Fitting a minibinder to a biotin/lipoyl attachment domain

How can a small helical protein engage a surface of strands and loops that mixes oily side chains, charges and exposed backbone? It has to cover the nonpolar groups while finding partners for any polar groups it takes away from water. Here that surface belongs to a biotin/lipoyl attachment domain-containing protein from unclassified Candidatus Arthromitus.

Target sequence: MKVYRIKVNGKVYEVEVELVENKDGNLTETPNKESHVPNVIERDKSEGNGENVKAPMQGSILSIKVSKGDRVLKGDTLLVLEAMKMENEILAPVSGMVSDIFVSEGKSVNNEDVLLVIS

Starting binder, 90 residues: DINAEVTPEDSIQEIARKLNRAYRLMAGKIPGSLKVEFNYLVIEMNLLDDKVEKEKSKFKRRRLMRELYRTLERVLKSFIAMVEAYDASN

Folding the sequences together gives this model.
């Protein structure tokens, strides 16, 4: 099963997609998705009354849209990360003030690297 | 006129590109919570797609493919929720 579509100003939609369940849907058990802990960063910094915004993947910083001291709302674009040959906008997960920025344009980052802090 | 038509013939990357382009045209009129949800799901979709490309075990690759298409469905539904919110603000 597939389908998709959408469209937008002429509306439409559809969707469906292929749902590959475990055939009988029993006991195959849903995985418990426990993230492996990167809390080493938290110990190293010892400072943590803000929300760390971390890189969701390895990539390069294309542009930074905010400066230290800026106020942001949840959903505001903070920076653009180039990864997998795509531009990925990194959005503010909460509203607050940008208290620290640890990256600069052109810098490479790894998965889970702290990019900036919102307090 | 915003247009985002995606098909099973599109690659995951092309789907993400088309949806992100349309998203950027609507973003100013969409609640932040919907933007964060959509953006998170697209990032997860792209990560899964990359993992599928690199996975050599047939068993693990099949499991990743299942997760990928589950996430794609969530992406598409999240995008529709944004379209509905955008239309409501016009």
């Amino acid at each position: 099963m597939k389908v998709y579509r959408i469209k937008v100003n002429g509306k439409v939609y559809e969707v469906e997609v292929e749902l590959v369940e475990n055939k009988d849907g029993n006991l195959t058990e849903t995985p418990n998705k426990e993230s492996h802990v990167p809390n080493v960063i938290e110990r190293d910094k010892s400072e943590g009354n803000g929300e760390n915004v971390k890189a969701p993947m390895q990539g390069s910083i294309l542009s930074i849209k905010v400066s230290k001291g800026d106020r942001v709302l949840k959903g505001d674009t903070l920076l653009v990360l180039e990864a997998m040959k795509m531009e990925n906008e990194i959005l503010a997960p909460v509203s607050g003030m940008v208290s620290d920025i640890f990256v600069s344009e052109g810098k490479s980052v790894n998965n889970e690297d702290v990019l900036l802090v919102i307090s | 006129d915003i247009n985002a038509e995606v098909t099973p013939e599109d690659s995951i990357q092309e789907i993400a590109r088309k949806l992100n382009r349309a998203y950027r045209l609507m973003a100013g009129k969409i609640p932040g919570s919907l933007k964060v949800e959509f953006n998170y799901l697209v990032i997860e979709m792209n990560l899964l797609d990359d993992k599928v490309e690199k996975e050599k075990s047939k068993f693990k690759r099949r499991r990743l493919m299942r997760e990928l298409y589950r996430t794609l469905e969530r992406v598409l539904k999240s995008f529709i929720a944004m379209v509905e919110a955008y239309d409501a603000s016009n």

All structures and outcomes are computed, so statements about binding describe predicted interface quality, untested by experiment. Each round compares a mutation with the baseline, the best design so far.

1. Q: What happens when K35E reverses a charge in the binder's second helix?

A: The design is far less likely to bind, by the model, and K35 stays. The lysine rests against G75 in a target loop, whereas the glutamate variant cannot be placed reliably on the target. Lysine's reach or positive charge may matter, but there are no trustworthy new contacts to compare.

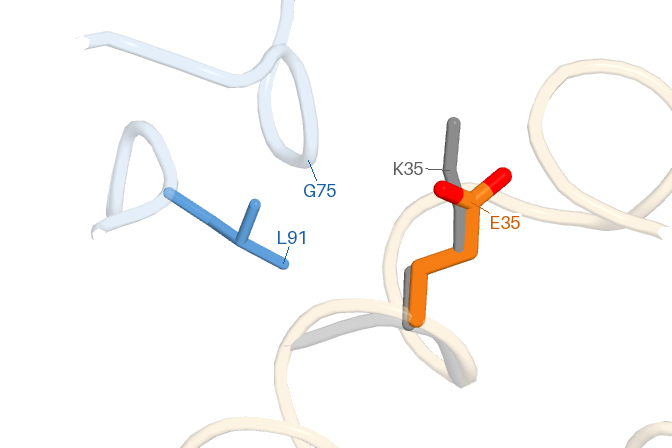
K35E laid onto the earlier design's pose near target G75 and L91, with the old side chain gray, the new one orange and target residues blue. These views use one predicted model apiece and draw its polar contacts as dashes; only those that persist from model to model count as bonds in the text.

2. Q: N46L replaces an amide in the binder's second helix with a hydrocarbon of similar size. How does it fare?

A: By the model, this variant is more likely to bind, and it becomes the baseline. Both side chains lie against target M84 and M86, but leucine probably suits these oily methionines better, having no polar group to bury. Binder A16 and R17 also come against M86, while binder L47 loses contact with target M57.

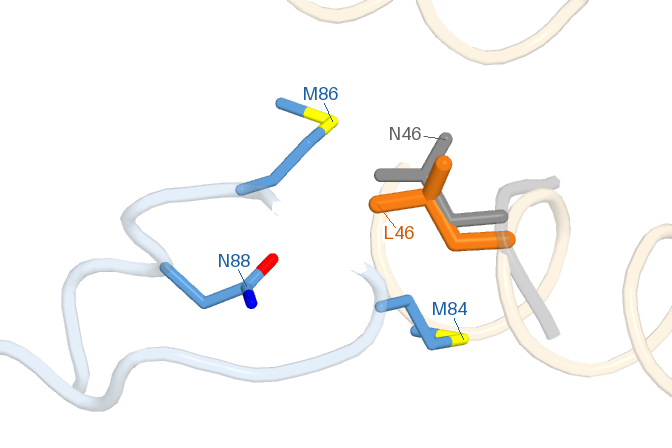
N46L with target M84, M86 and N88.

3. Q: What does E73R, a charge reversal in the binder's third helix, do?

A: The predicted chance of binding is about the same, so E73 remains. Both residues contact target V17, and arginine adds a hydrogen bond to the backbone of target E16. The shared nonpolar contact may count for more than the charged tip.

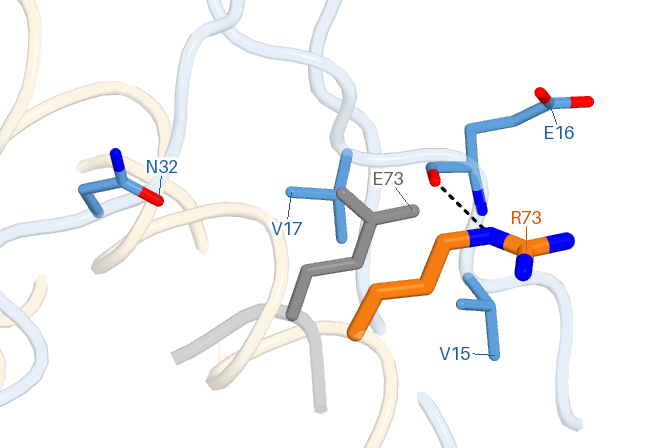
E73R with target V15, E16, V17 and N32.

4. Q: T7S removes a methyl group from the binder's N-terminal loop. What follows?

A: The design is about as likely to bind as before, by the model, and the mutation is dropped. Threonine and serine both only graze target V3 and Y4, so the methyl appears to contribute little.

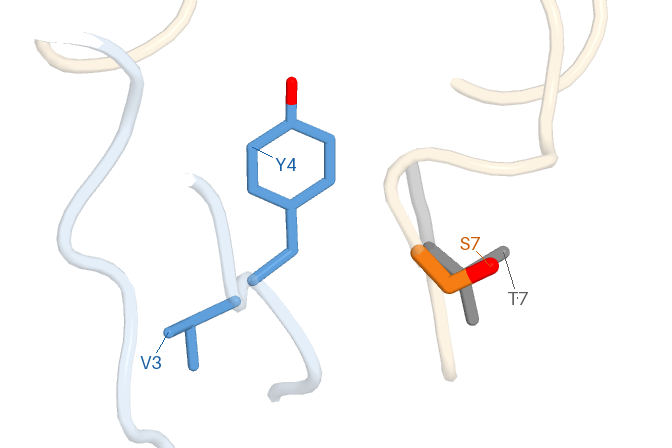
T7S beside target V3 and Y4.

5. Q: In the same binder loop, E5Q turns an acid into an amide. How does the design respond?

A: The model sees little difference, and E5 is retained. A salt bridge with target R5 fades to a light touch, while binder L47 regains target M57. Either the bridge is worth little, as is common for exposed charge pairs, or the changes offset each other.

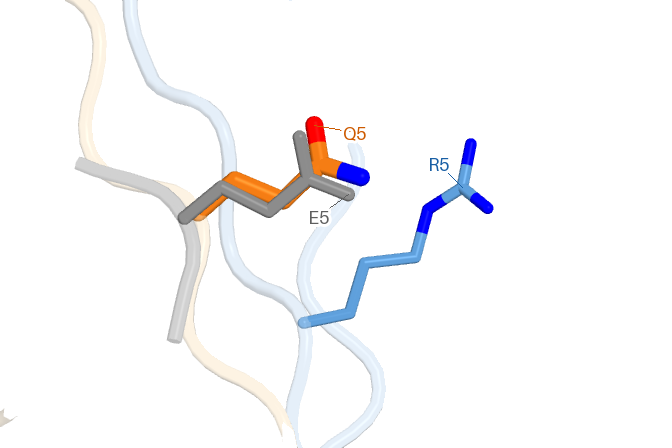
E5Q beside target R5.

6. Q: What comes of T7N, which puts an amide in the binder's N-terminal loop?

A: Binding is about equally likely by the model, leaving the baseline as it is. Threonine brushes target V3 and Y4, asparagine brushes only Y4, and binder D1 picks up target N9. The side chain at position 7 seems peripheral.

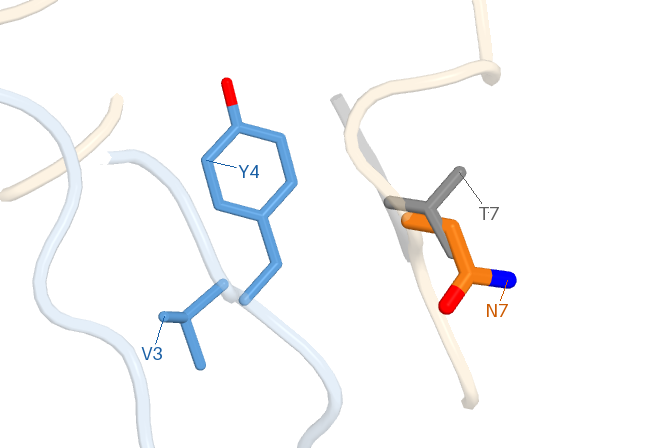
T7N beside target V3 and Y4.

7. Q: K35F brings an aromatic ring to the binder's second helix. What is the result?

A: By the model, the variant is much less likely to bind, and it is discarded. The contact with target G75 disappears, and the ring only skims target L91. Binder Y23 gains a hydrogen bond to target E89, but binder I2 and F79 lose their packing against target N9 and V8, respectively, and binder E5 loses its salt bridge to target R5. Since neither an acid nor a ring substitutes, the site may need lysine's slender, flexible, positive side chain.

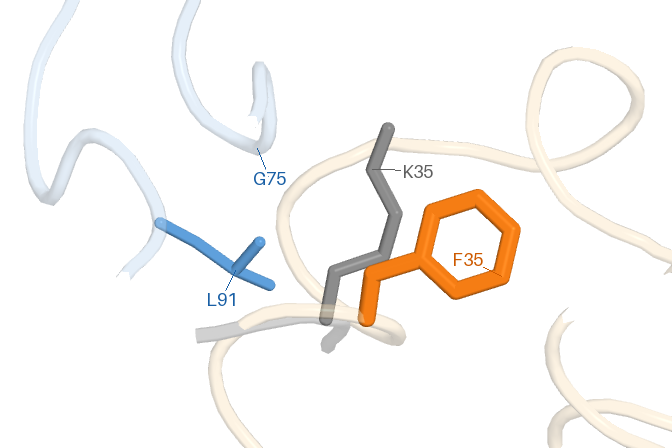
K35F with target G75 and L91.

8. Q: How does N20R, a longer and charged residue in the binder's first helix, compare?

A: It makes the design more likely to bind, by the model, and joins N46L in the baseline. Asparagine hardly reaches target M86, whereas arginine hydrogen-bonds to target N88 and the backbone of E87. Its length plausibly carries its donor groups to this strand. Elsewhere, binder Y40, L47 and R66 gain contacts with target P38, M57 and L27, respectively.

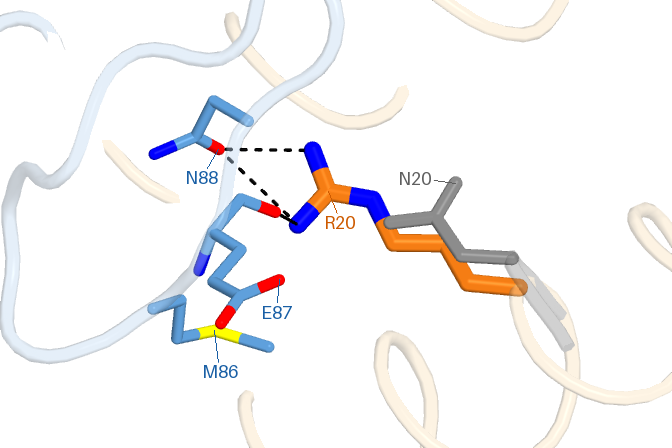
N20R with target M86, E87 and N88.

9. Q: What if R20S puts a small hydroxyl side chain at that binder position?

A: Predicted binding becomes far less likely, so R20 stays. The hydrogen bonds to target E87 and N88 give way to a faint contact with M86, and binder L47 loses target M57. Serine can donate a hydrogen bond but is presumably too short to do so here.

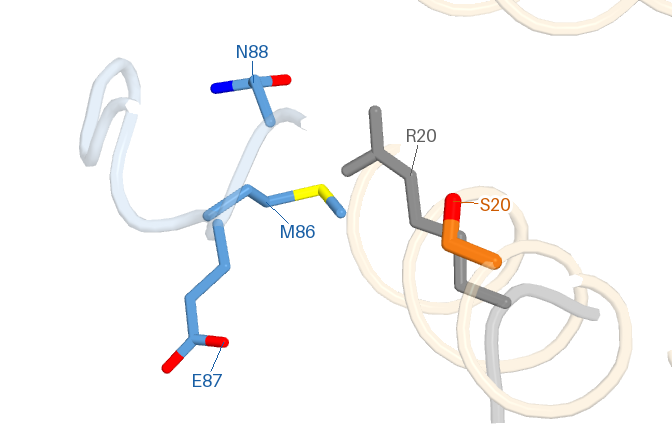
R20S with target M86, E87 and N88.

10. Q: G28A adds a methyl to the loop after the binder's first helix. What is its effect?

A: The model rates binding about as likely as before, and G28 is kept. Neither residue has a lasting contact with the target, and the loop apparently tolerates alanine's more restricted backbone.

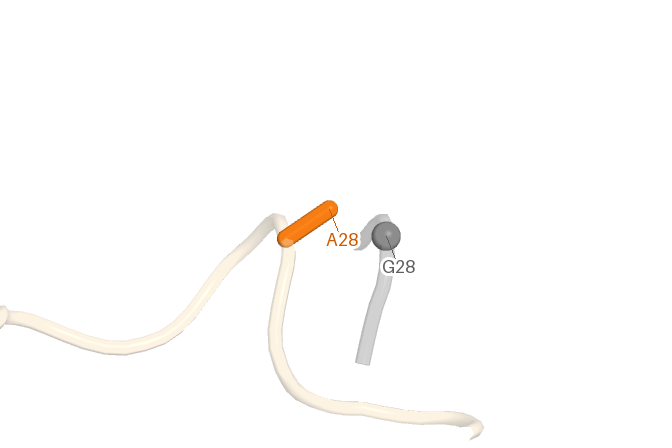
G28A, with no target residue close enough to be drawn.

11. Q: In the binder's second helix, V36S trades a branched hydrocarbon for a small polar group. How does that turn out?

A: This design is far less likely to bind, by the model, and valine is retained. Valine fits against target N39, K74 and L91, while serine makes only glancing contact with target K74, G75, L91 and A92. Binder R66 also shifts from target L27 to V20. The likely cost is the loss of nonpolar bulk against L91 and the carbon chain of K74.

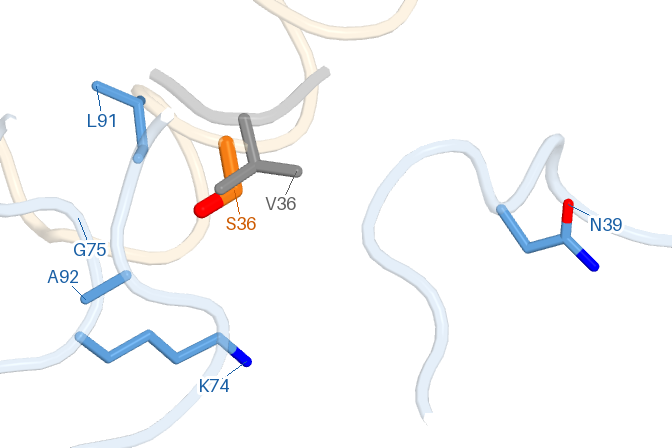
V36S with target N39, K74, G75, L91 and A92.

12. Q: R20L places a hydrophobic side chain in the binder's first helix. What does the model make of it?

A: It finds the variant much less likely to bind, and the baseline holds. Leucine merely grazes target M86 and cannot form arginine's hydrogen bonds to E87 and N88. Binder R24 takes up the E87 backbone, but binder N39 loses its bond to the backbone of target E89, and binder R66 loses target L27. Together with asparagine and serine, this suggests that position 20 needs both reach and donor groups.

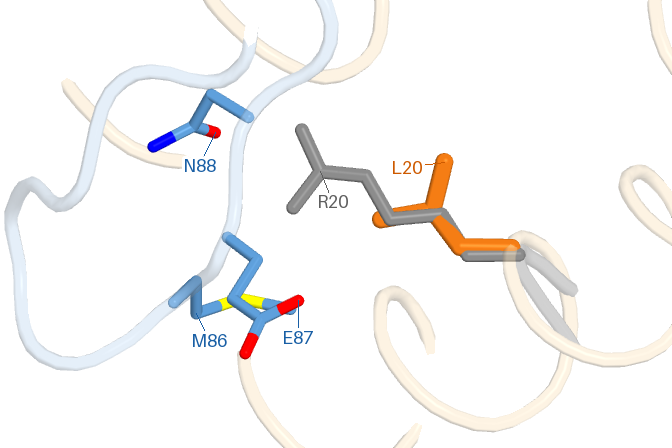
R20L with target M86, E87 and N88.

13. Q: What happens when R66K exchanges one base for another in the binder's third helix?

A: The modelled likelihood of binding holds steady, and R66 remains. Arginine lies against target L19 and L27, while lysine just brushes V20. Those leucine contacts therefore look dispensable.

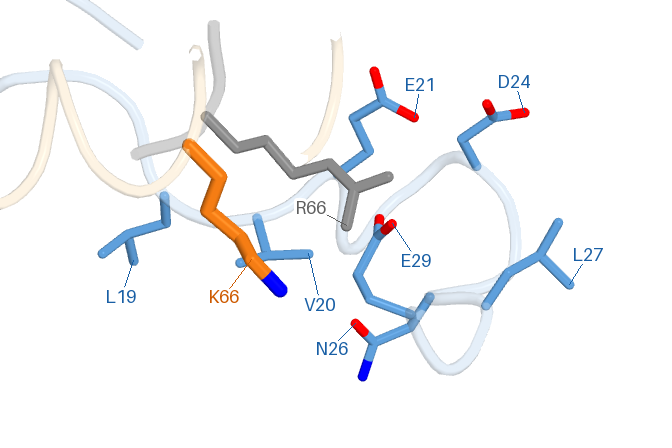
R66K with nearby target residues including L19, V20 and L27.

14. Q: Y40N swaps a ring in the binder's second helix for a small amide. Where does that leave the design?

A: It is more likely to bind, by the model, making N20R+Y40N+N46L the baseline. Tyrosine leans on target P38, while asparagine has no persistent partner on the target. Binder I43 also loses target M57, and binder R66 loses target L27. These losses do not explain the improvement.

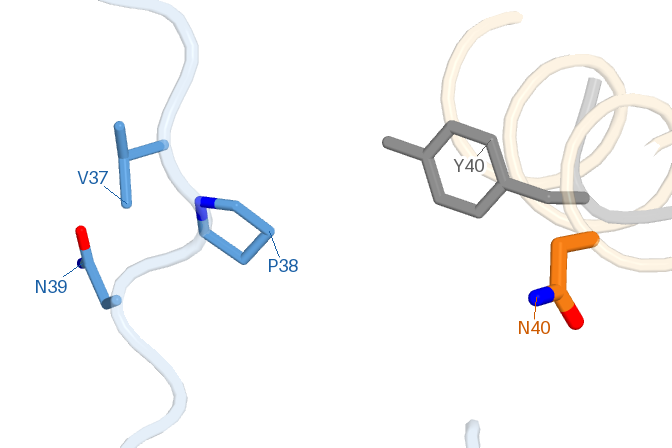
Y40N with target V37, P38 and N39.

15. Q: How does R63Y, from charged to aromatic in the binder's third helix, perform?

A: By the model, the variant is about as likely to bind, and it is not carried forward. Binder V6 gains contact with target Y4, but neither residue at position 63 steadily engages the target, which probably accounts for the tolerance.

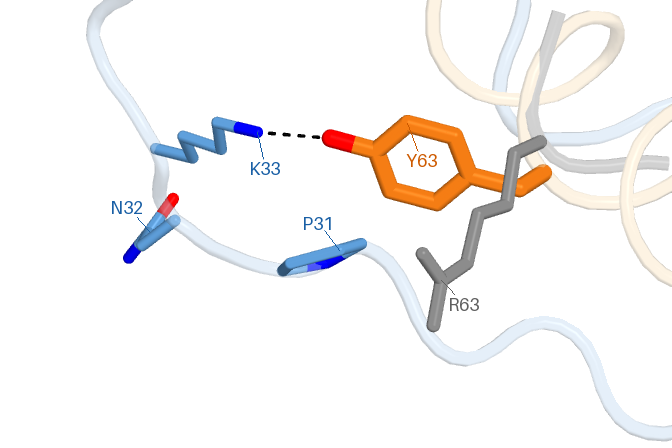
R63Y with target P31, N32 and K33.

16. Q: T7M gives the binder's N-terminal loop a longer, oily side chain. What results?

A: Predicted binding is essentially unchanged, so T7 stays. Methionine, like threonine, only skims target V3 and Y4. Serine and asparagine fare similarly, suggesting that this position has no pocket to fill.

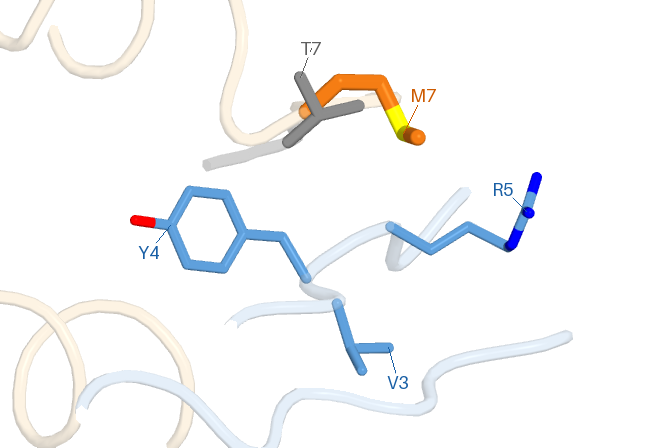
T7M with target V3, Y4 and R5.

17. Q: What is the effect of R24Q, which removes a charge from the binder's first helix?

A: The design is about equally likely to bind, by the model, and the baseline keeps R24. A salt bridge to target E89 becomes a hydrogen bond to the same residue, so a neutral donor appears sufficient.

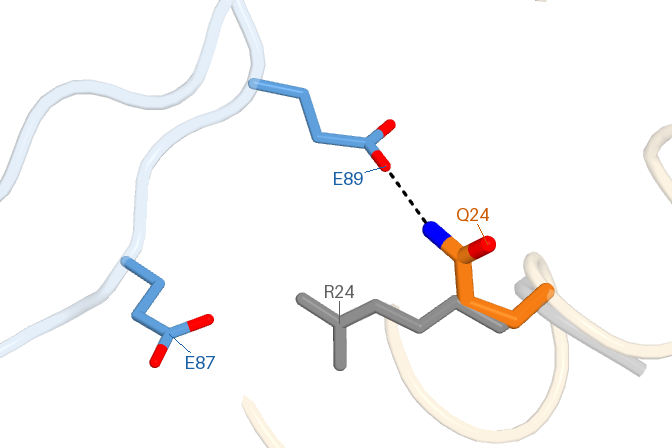
R24Q with target E87 and E89.

18. Q: D1N neutralizes the binder's first side chain. How does it compare?

A: The model's outlook on binding scarcely moves, and D1 is retained. Aspartate sits against target N9, while asparagine touches it only lightly. Chain ends are often mobile, which may make this contact cheap to loosen.

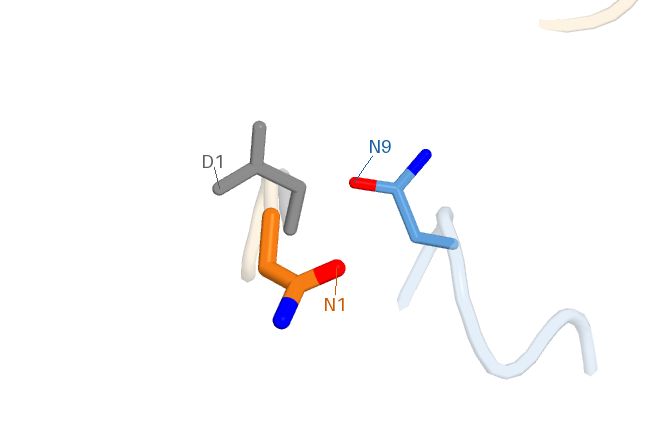
D1N beside target N9.

19. Q: P8V replaces a ring in the binder's N-terminal loop with a branched side chain. What follows?

A: By the model, binding is about as likely as before, so P8 stays. Proline contacts target K2, V3 and Y4. Valine keeps K2 and Y4, while binder I15 loses its own contact with Y4. Either compact nonpolar residue seems adequate.

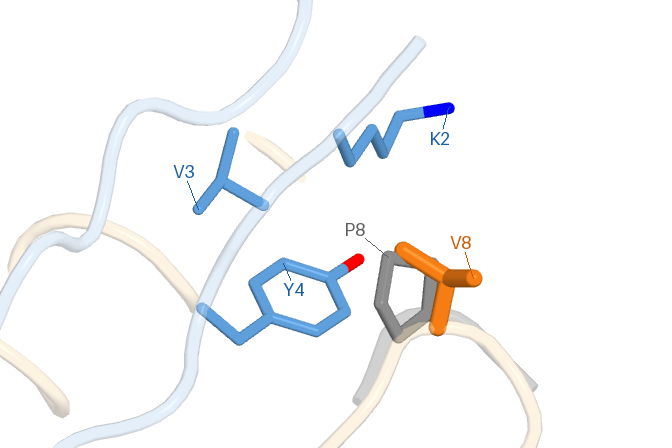
P8V with target K2, V3 and Y4.

The best design overall is N20R+Y40N+N46L. It is far more likely to bind than the starting design, by the model, and its interface is predicted with confidence.

Final sequence: DINAEVTPEDSIQEIARKLRRAYRLMAGKIPGSLKVEFNNLVIEMLLLDDKVEKEKSKFKRRRLMRELYRTLERVLKSFIAMVEAYDASN

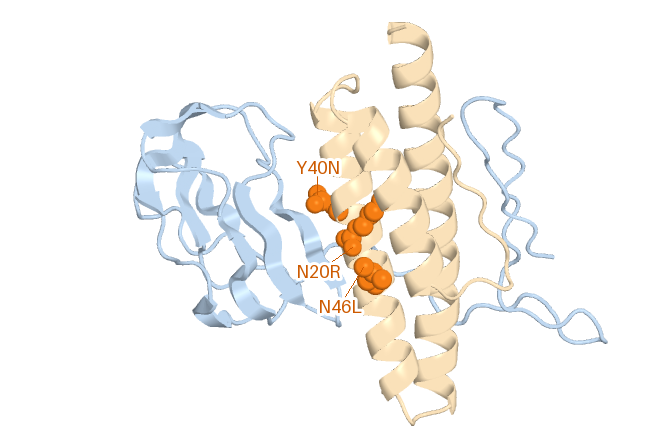
The final complex, with the target pale blue, the binder pale orange and the side chains changed by N20R+Y40N+N46L as orange spheres.

What does this target want from a binder? The predictions favor a nonpolar residue at binder position 46 against target M84 and M86, and a long hydrogen-bond donor at 20, where arginine still reaches target N88 in the final design. They favor lysine at binder position 35 beside target G75, and valine at 36 against target K74 and L91. At binder position 40 they prefer asparagine to tyrosine, for reasons that remain unclear.

The modelled interface also includes backbone hydrogen bonds from binder I2, A4 and V6 to target N9, K7 and R5, and a hydrophobic face in which binder L72, L76, F79, I80 and V83 cover target Y4, I6, V8, Y13 and V15. No mutation tests these positions. Binder positions 1, 5, 7, 8, 24, 28, 63, 66 and 73 accept the substitutions tried with no clear predicted gain. What the predictions argue against is glutamate or phenylalanine at binder position 35, serine at 36, and serine or leucine in place of the arginine at 20.